# Varying a minibinder against an SMI1/KNR4 family protein

The target was an SMI1/KNR4 family protein from Paenibacillus.

Target sequence: MIGTDTTQDMVLELQDEMSQYQYQFGVRRNDFLVEAMSYGMSEEEARAYAIQRIGPVVPVTCIPTLALGKVRPLSPMLAARYQYAGDWKDIHEHLLLPDEVLRIAGTQHFRSWISDMRNYWVESAPYRFGDDRLSLLSVASEKEGHFSMLVWREPGEEPEVWTYASQHEYRFSHLLHWFKWLNGRSEE

Starting binder sequence: GREKRSRPGAKEGPLAGERRDFLAELAELQRQEAELIAAGAPEAAVKVKQFMIKFLIDSFDNFARRYQ

The predicted pose of the binder on its target:
């Protein structure tokens, strides 16, 4: 019996979306391997061409922010994310562990990108919020400035996800809606 | 729900850089296919390149669909 606690229902739905993201990619990878090898591609070559890597779960107790030494507690959805998988990477998205968040946040490239947005992109997350309310969730391209940021508009709630792709911004109410977007679904 | 916004003065779509990289990789695979055909390579080698091209196109199309 599903209870009336919408937080628990949304966490279960998020777990489902994560499993479908993993499954859909796995199916496409297996289909590629089978067909490519049927034409004579070596297994080694085929695997190198289509890889998803899902690292082992590691302990995560908090999320580092862009403010050095300041962290945010795991919300129910973030806890579910890190209980599902550790370092999670495919050809389109790198869903980061906290150590990788710290590494990327410390690069000159990322700092320059944040500074430009903070100074010149009115309404962007770096413009609107202090570093202690911002973190990173995922990277599609460091080179092209394609980052998905966690945004704590209200510190005691689920963070929002604001995805940046070059000069374009996509805002999601929380991680569940962002994962639905990864899976090509409408948010509801 | 999702909100979409563009930076004032934006001149390219969200995936402009990724599209350039995709087109460059596609062109290289097509060049390799043409070389195999001109060299009279086995049909299987040509089909491998054709399938890699199809996979690259399908993968980018799937990725790009998120941003429409």
């Amino acid at each position: 019996m599903i209870g009336t606690d919408t937080t628990q229902d949304m966490v279960l739905e998020l777990q489902d979306e994560m499993s479908q993201y993993q499954y859909q990619f796995g199916v496409r990878r297996n289909d590629f391997l089978v067909e490519a090898m049927s034409y004579g591609m070596s297994e080694e070559e085929a695997r190198a061409y289509a890889i998803q890597r899902i690292g082992p779960v590691v302990p995560v107790t908090c999320i580092p922010t862009l403010a050095l030494g300041k962290v945010r507690p795991l919300s129910p959805m973030l806890a579910a994310r890190y209980q599902y998988a550790g370092d999670w990477k495919d050809i389109h998205e790198h869903l980061l562990l906290p150590d990788e968040v710290l590494r990327i946040a410390g690069t000159q490239h990322f700092r320059s990108w944040i500074s430009d947005m903070r100074n010149y992109w009115v309404e962007s997350a770096p413009y609107r919020f202090g570093d202690d309310r911002l973190s990173l969730l995922s990277v599609a391209s460091e080179k092209e400035g394609h980052f998905s940021m966690l945004v704590w508009r209200e510190p005691g709630e689920e963070p929002e996800v604001w995805t940046y792709a070059s000069q374009h911004e996509y805002r999601f109410s929380h991680l569940l809606h962002w994962f639905k977007w990864l899976n090509g679904r409408s948010e509801e | 729900g999702r909100e979409k916004r563009s930076r004032p003065g934006a001149k390219e779509g969200p995936l402009a850089g990724e599209r350039r990289d995709f087109l460059a990789e596609l062109a290289e695979l097509q060049r390799q296919e043409a070389e195999l055909i001109a060299a009279g390579a086995p049909e299987a080698a040509v089909k491998v390149k054709q399938f890699m091209i199809k996979f690259l196109i399908d993968s980018f199309d799937n990725f790009a669909r998120r941003y429409q």

Every structure and effect on binding described here was a computed estimate, plausible but never measured.

## Helix contacts around the target's His146 and Phe32

The first step made p.Tyr67Met near the end of the binder's second helix. The tyrosine had hydrogen-bonded to the target's His146 and rested against that residue, Ala165, Tyr170 and Trp181. The variant scored far below its parent, the best design so far. Methionine still reached Tyr170 and Trp181 but lost His146 and Ala165, which suggested that the site suited a broad ring with a polar tip.

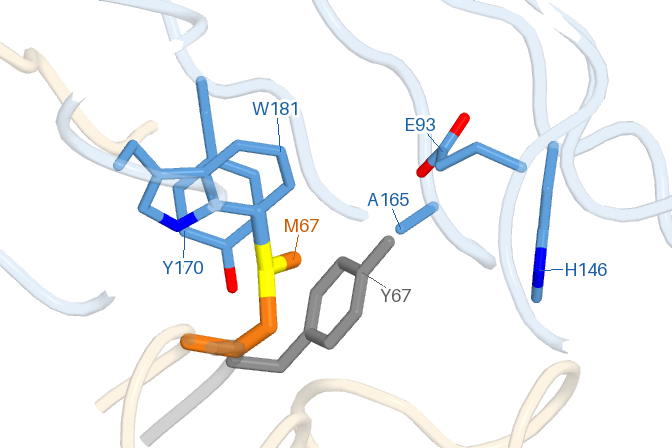
The p.Tyr67Met site, with the old side chain in gray, the new one in orange, and target residues including His146, Tyr170 and Trp181 in blue. Each close-up shows one of several predicted models, with close polar atoms joined by dashes; the text follows the consensus of the predictions, so the two can differ.

Step 2 paired p.Glu18Ser in the first helix with p.Phe51Val in the second. Glu18 had touched the target's Glu144 and hydrogen-bonded to His146, while Phe51 had lain against the target's Phe32, Glu35 and Ala36. The pair was predicted to destabilize the complex severely. No reliable binding arrangement emerged; both side chains had shrunk, and either could have been responsible.

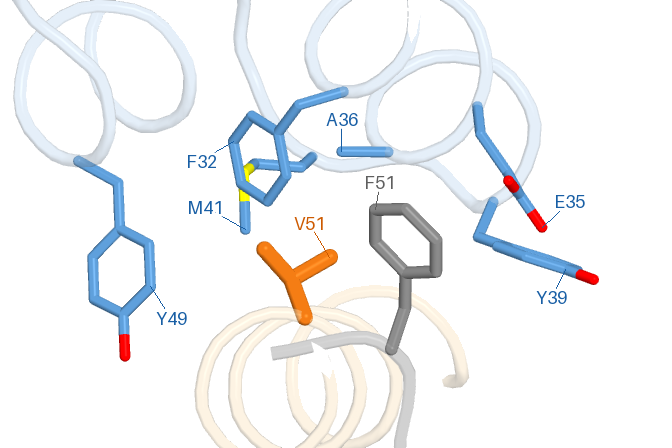
The p.Phe51Val substitution, laid onto the parent's pose near target Phe32, Glu35 and Ala36.

Step 3 combined p.Glu12Asp, p.Glu18Asp and p.Phe51Val. It altered the same two helix positions along with Glu12, a binder loop residue with a backbone hydrogen bond to the target's His168. This set was computed to be highly unfavorable, and the binder's placement was uncertain. Both aspartates preserved the negative charge, so charge alone seemed insufficient to maintain the interface.

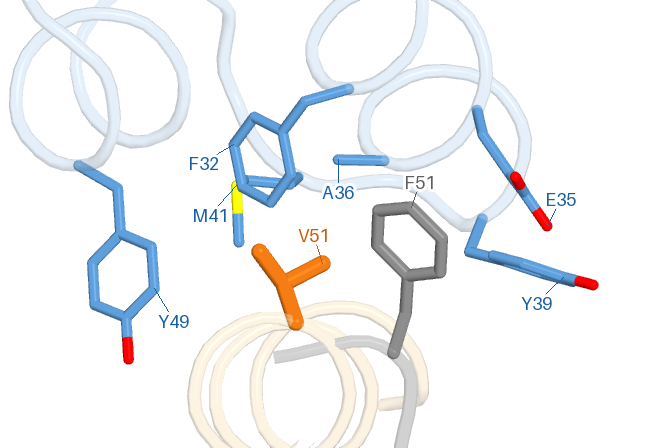
The p.Phe51Val site of the triple variant, overlaid on the parent's pose beside target Phe32, Ala36 and Tyr39.

Next came p.Asp21Leu with p.Phe63Asp. The binder's Asp21 had formed a salt bridge with target Lys143, close to the like charge of Glu144, and its Phe63 had leaned on target His92 and His146. The result was predicted to be strongly deleterious, with no dependable model of the complex. Losing an ion pair and putting a charge in place of a packed ring were both plausible costs.

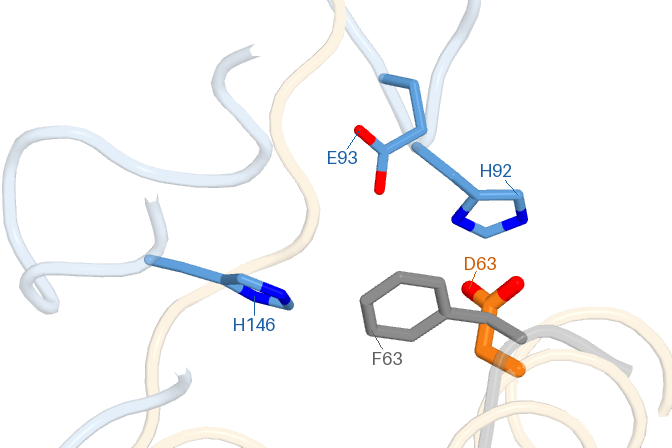
The p.Phe63Asp substitution on the parent's pose, with target His92, Glu93 and His146.

Step 5 made p.Glu18Leu alone, replacing the glutamate that lay against target Glu144 and hydrogen-bonded to His146. It scored above the parent and was carried forward. Leucine nestled against the target's Ala140 and His146, and the binder's Phe55 gained contacts with target Phe25 and Arg28. Nonpolar packing, with less repulsion from Glu144, may have outweighed the lost hydrogen bond.

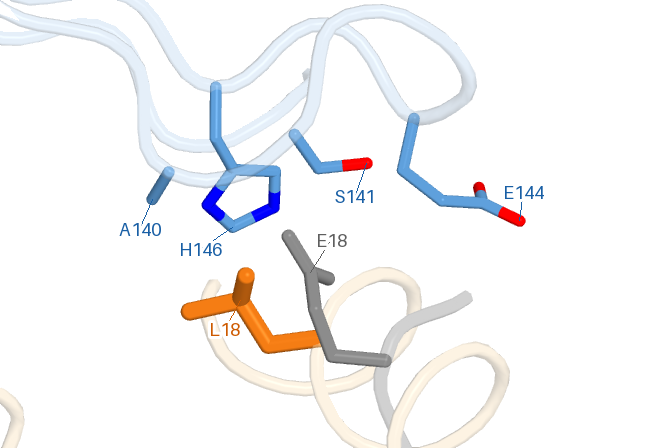
The p.Glu18Leu site among target Ala140, Ser141, Glu144 and His146.

On this new parent, step 6 introduced p.Phe51Val by itself. Here the ring had contacted the target's Phe32, Glu35 and Tyr39. The variant scored far below the parent and could not be placed with confidence. In this background, the large aromatic side chain apparently helped hold the binder's second helix against the target.

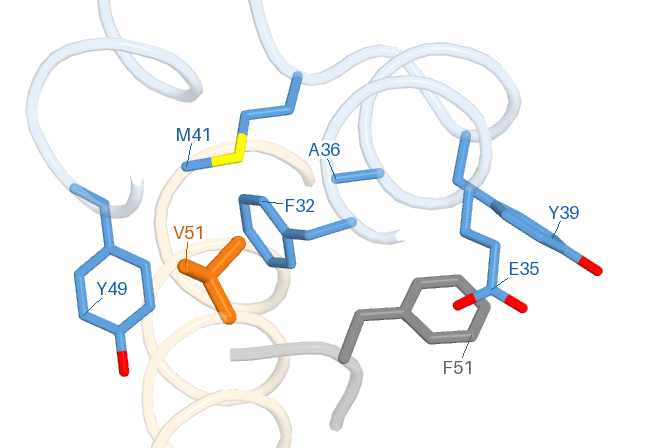
The lone p.Phe51Val substitution, superimposed on the parent's pose near target Phe32, Glu35 and Tyr39.

## The N-terminal strand and accompanying helix positions

Step 7 joined p.Glu3Gln to p.Asp21His. In this parent, the binder's Glu3 had only grazed target Tyr170, whereas Asp21 had a hydrogen bond to target Ser141 and a salt bridge to Lys143. Together they were computed to be very unfavorable, leaving no trustworthy structure. As in step 4, removing the acid facing Lys143 was a possible cause, although Asp21 was never changed alone.

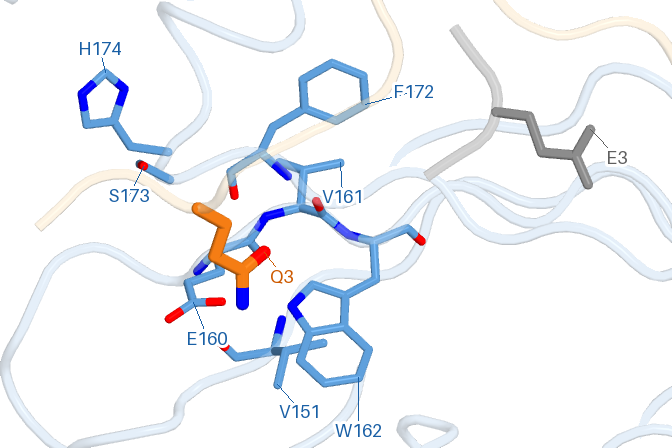
The p.Glu3Gln substitution laid onto the parent's pose, with target residues including Glu160, Trp162 and Phe172.

In step 8, p.Arg2Val accompanied p.Phe51Val. Arg2 had lain on the target's Tyr170 and Trp181, and Phe51 on its Phe32, Glu35 and Tyr39. The combination was predicted to stabilize the complex and became the parent. Val2 fitted against target Tyr170, Phe172 and Trp181, Val51 met Phe32, Glu35, Ala36 and Tyr39, and the binder's Tyr67 regained its hydrogen bond to target His146.

Only p.Arg2Val separated this variant from that of step 6, so it accounted for the difference. A compact hydrophobic residue probably suited the aromatic patch better than arginine did, anchoring the binder well enough to tolerate the smaller residue at position 51.

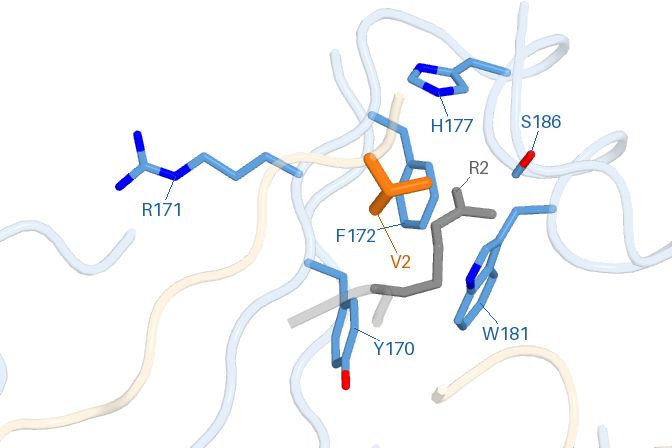
The p.Arg2Val site, with the old binder laid onto the new pose beside target Tyr170, Phe172 and Trp181.

Step 9 brought together p.Glu3Pro, p.Lys54Ile and p.Phe60Leu. Glu3 had by now engaged the target's Arg171 through both backbone hydrogen bonding and a salt bridge. Lys54 had paired with target Glu35, and Phe60 had brushed target His92. The trio was predicted to be highly deleterious and gave no convincing binding mode. Proline lacks the amide hydrogen used in strand pairing, making it a natural suspect, but the other substitutions could have contributed.

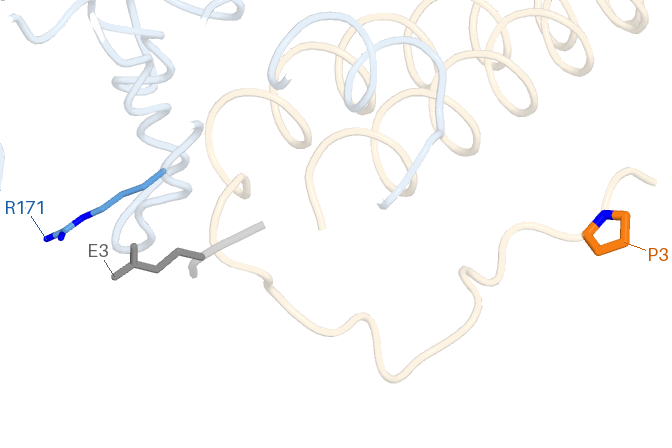
The p.Glu3Pro substitution, placed on the parent's pose opposite target Arg171.

Step 10 comprised p.Glu3Asn, p.Lys4Gln and p.Gly13His. Glu3 had paired with target Arg171, Lys4 had rested on target His168 and Tyr170, and Gly13 had made only faint contact with target Ser166 and His168. This variant scored below the parent. The binder adopted a different pose, with Asn3 and Gln4 just reaching target Glu187, and His13 touching target His92 and hydrogen-bonding to Glu93. Those contacts apparently did not make up for the lost strand pairing at Arg171.

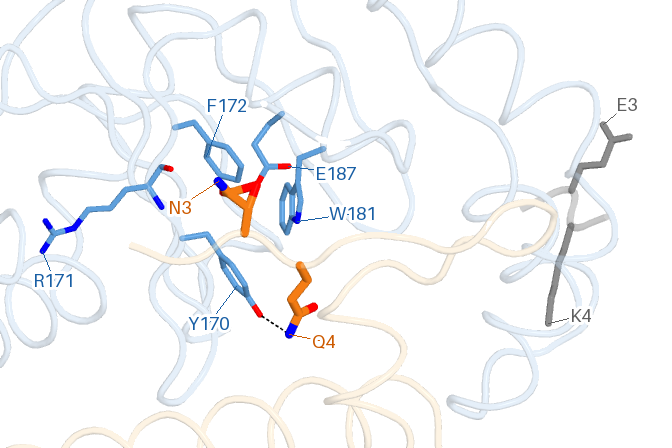
The p.Glu3Asn and p.Lys4Gln sites, with the old binder laid onto the new pose near target Tyr170, Arg171 and Glu187.

## The loop and the helical face

Step 11 made p.Glu12Asp, p.Leu18Glu and p.Asn62His. Glu12 had a backbone hydrogen bond to target His168, Leu18 had contacted target Ala140 and His146, and Asn62 had touched target Arg28. The set was predicted to be beneficial, and all three substitutions were kept. Asp12 and His62 retained their predecessors' partners, while Glu18 recovered its hydrogen bond to His146. The binder's Gly1 and Val2 also engaged target Ser186, and its Arg7 added a hydrogen bond to target Gln167.

This reversed the substitution from step 5. Position 18 thus seemed able to use either nonpolar packing or hydrogen bonding, but whether glutamate helped here or was carried by its companions remained unresolved.

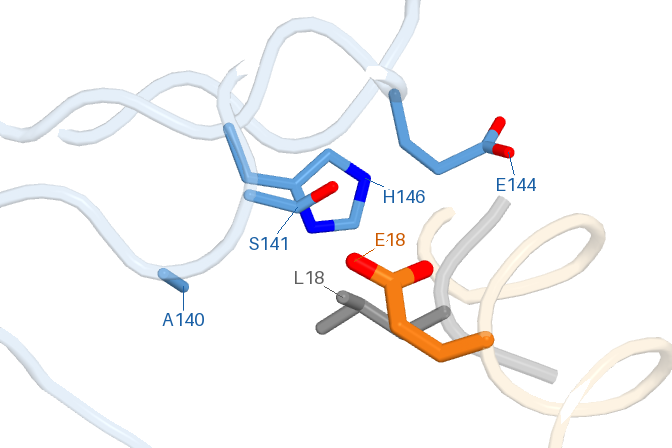
The p.Leu18Glu site, surrounded by target Ala140, Ser141, Glu144 and His146.

Step 12 applied p.Val48Tyr to a second-helix valine that had sat against the target's Tyr39 and Met41. The change was computed to be unfavorable. Tyrosine kept Met41 but exchanged Tyr39 for Ala36, and the binder's Met52 lost target Phe32. Backbone hydrogen bonds at both ends of the binder also disappeared, so the bulky ring may have nudged the whole binder out of position.

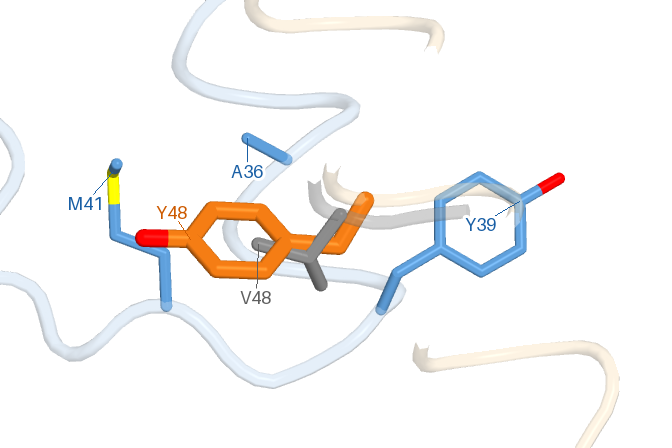
The p.Val48Tyr site next to target Ala36, Tyr39 and Met41.

Step 13 coupled p.Asp12Tyr with p.Arg66Trp. Asp12 had supplied the backbone bond to target His168. Arg66 had formed a salt bridge with target Glu93, lain along Trp181 and Leu182, and made a backbone hydrogen bond to Trp181. The pair was predicted to destabilize the complex greatly, and no credible placement was found. Tryptophan could not replace arginine's charge, a likely cost, though the loop substitution could not be excluded.

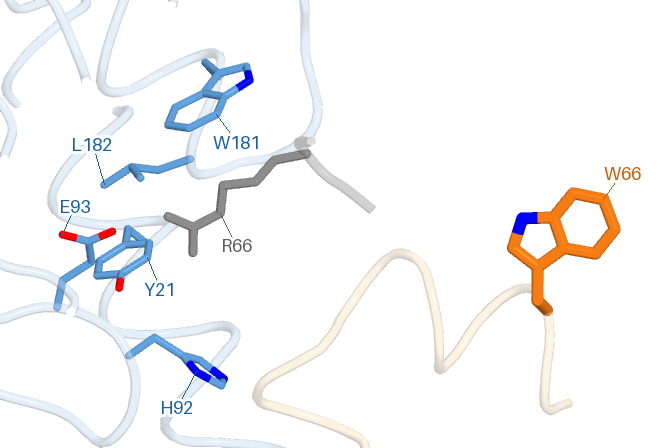
The p.Arg66Trp substitution, overlaid on the parent's pose near target Glu93, Trp181 and Leu182.

## Side chains along the strand and second helix

Step 14 combined p.Glu3Tyr, p.Val48Ala and p.Lys54Arg. Glu3 had paired with target Arg171, Val48 had contacted target Tyr39 and Met41, and Lys54 had scarcely reached target Glu35. The outcome was predicted to be neutral, so the parent stayed. Tyr3 gave up the salt bridge but preserved backbone bonding and packing with Arg171. Ala48 made only light contact, while Arg54 formed a salt bridge with Glu35. Gains may have offset losses, and backbone pairing appeared to matter more than charge at position 3.

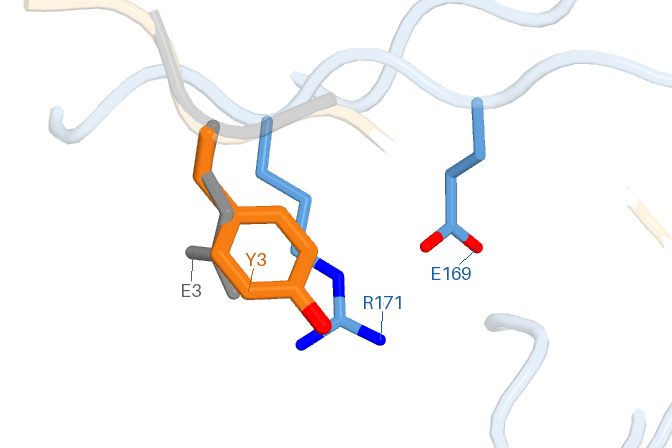
The p.Glu3Tyr site alongside target Glu169 and Arg171.

Step 15 introduced p.Lys4Tyr, p.Met52Leu and p.His62Gln. Lys4 had touched target Tyr170, Met52 had sat among target Phe32, Met41 and Tyr49, and His62 had leaned on target Arg28. The variant scored about level with the parent and was not retained. Leucine reproduced methionine's contacts, as might be expected from a similarly sized hydrophobic residue. Tyr4 added a hydrogen bond to target His168, perhaps balancing looser contact at Arg28 and the loss of target Ser186.

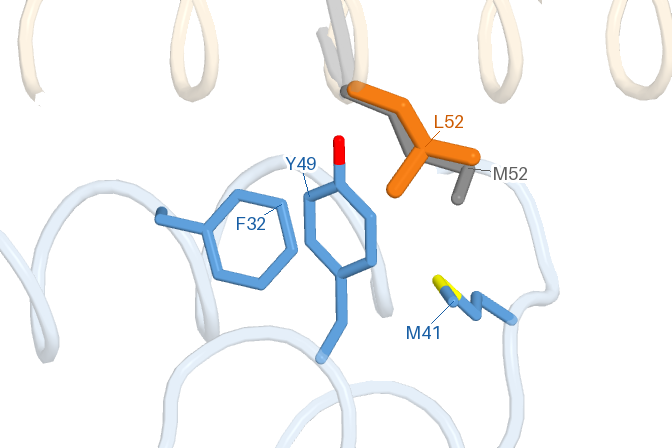
The p.Met52Leu site among target Phe32, Met41 and Tyr49.

In step 16, p.Phe63Tyr added a hydroxyl to a binder ring that had rested on target His92. It was computed to be neither favorable nor unfavorable, and the parent was unchanged. Tyrosine kept that packing and hydrogen-bonded to target His146, while the binder's Tyr67 lost its backbone bond to target Tyr170. The new bond may simply have compensated for the lost one.

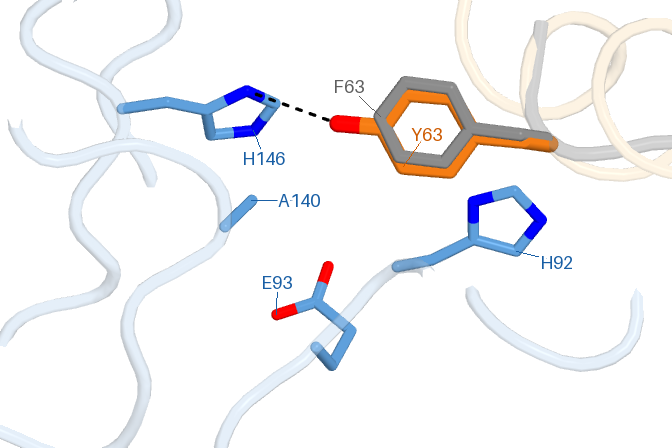
The p.Phe63Tyr site with target His92, Glu93, Ala140 and His146.

Step 17 paired p.Ser6Ala with p.His62Asn. Ser6 had hydrogen-bonded to target His168, and His62 had contacted target Arg28. The pair was predicted to be neutral and was not carried forward. Ala6 only skimmed the target's Trp121, Gln167 and His168, while Asn62 still met Arg28. Neither the serine hydroxyl nor the histidine ring seemed essential.

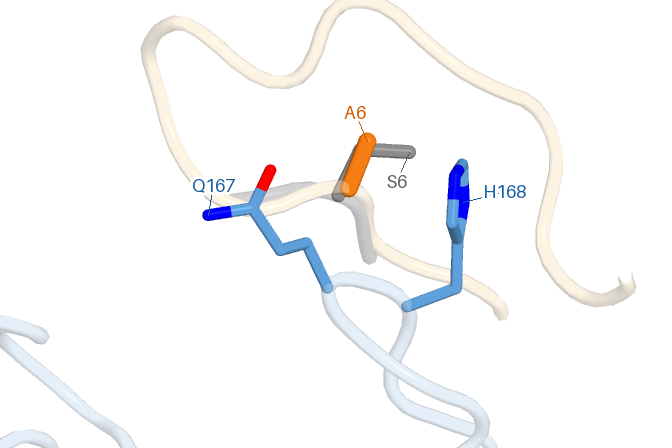
The p.Ser6Ala site beside target Gln167 and His168.

## The interface as a whole

The best design came from step 11 and scored far above the start. It differed from the starting binder by p.Arg2Val, p.Glu12Asp, p.Phe51Val and p.Asn62His, and its interface was predicted with confidence.

Final binder sequence: GVEKRSRPGAKDGPLAGERRDFLAELAELQRQEAELIAAGAPEAAVKVKQVMIKFLIDSFDHFARRYQ

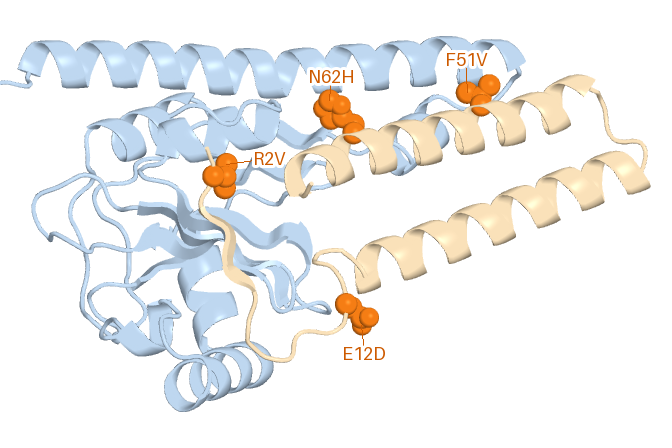
The final complex, with the target in pale blue, the binder in pale orange, and side chains that differ from the start as orange spheres.

The predictions favored a binder whose N-terminal segment paired its backbone with the target's Gln167, Glu169 and Arg171, with a compact hydrophobic residue at position 2 against target Tyr170, Phe172 and Trp181. Side chains at binder positions 3, 4 and 6 had some freedom as long as that pairing survived. In the first helix, position 18 accommodated leucine or glutamate, and an acid at position 21 seemed worth keeping opposite target Lys143.

Along the second helix, the models favored nonpolar residues at 48, 51, 52 and 55 facing the target's Phe32, Tyr39, Met41 and Tyr49. They also favored tyrosine at 67 and, less certainly, an aromatic ring at 63 beside target His92 and arginine at 66 beside target Glu93. They argued against tyrosine at 48, methionine at 67, and valine at 51 without valine at 2. Proline at 3, aspartate at 63 and tryptophan at 66 also looked best avoided, although each was seen only alongside other substitutions.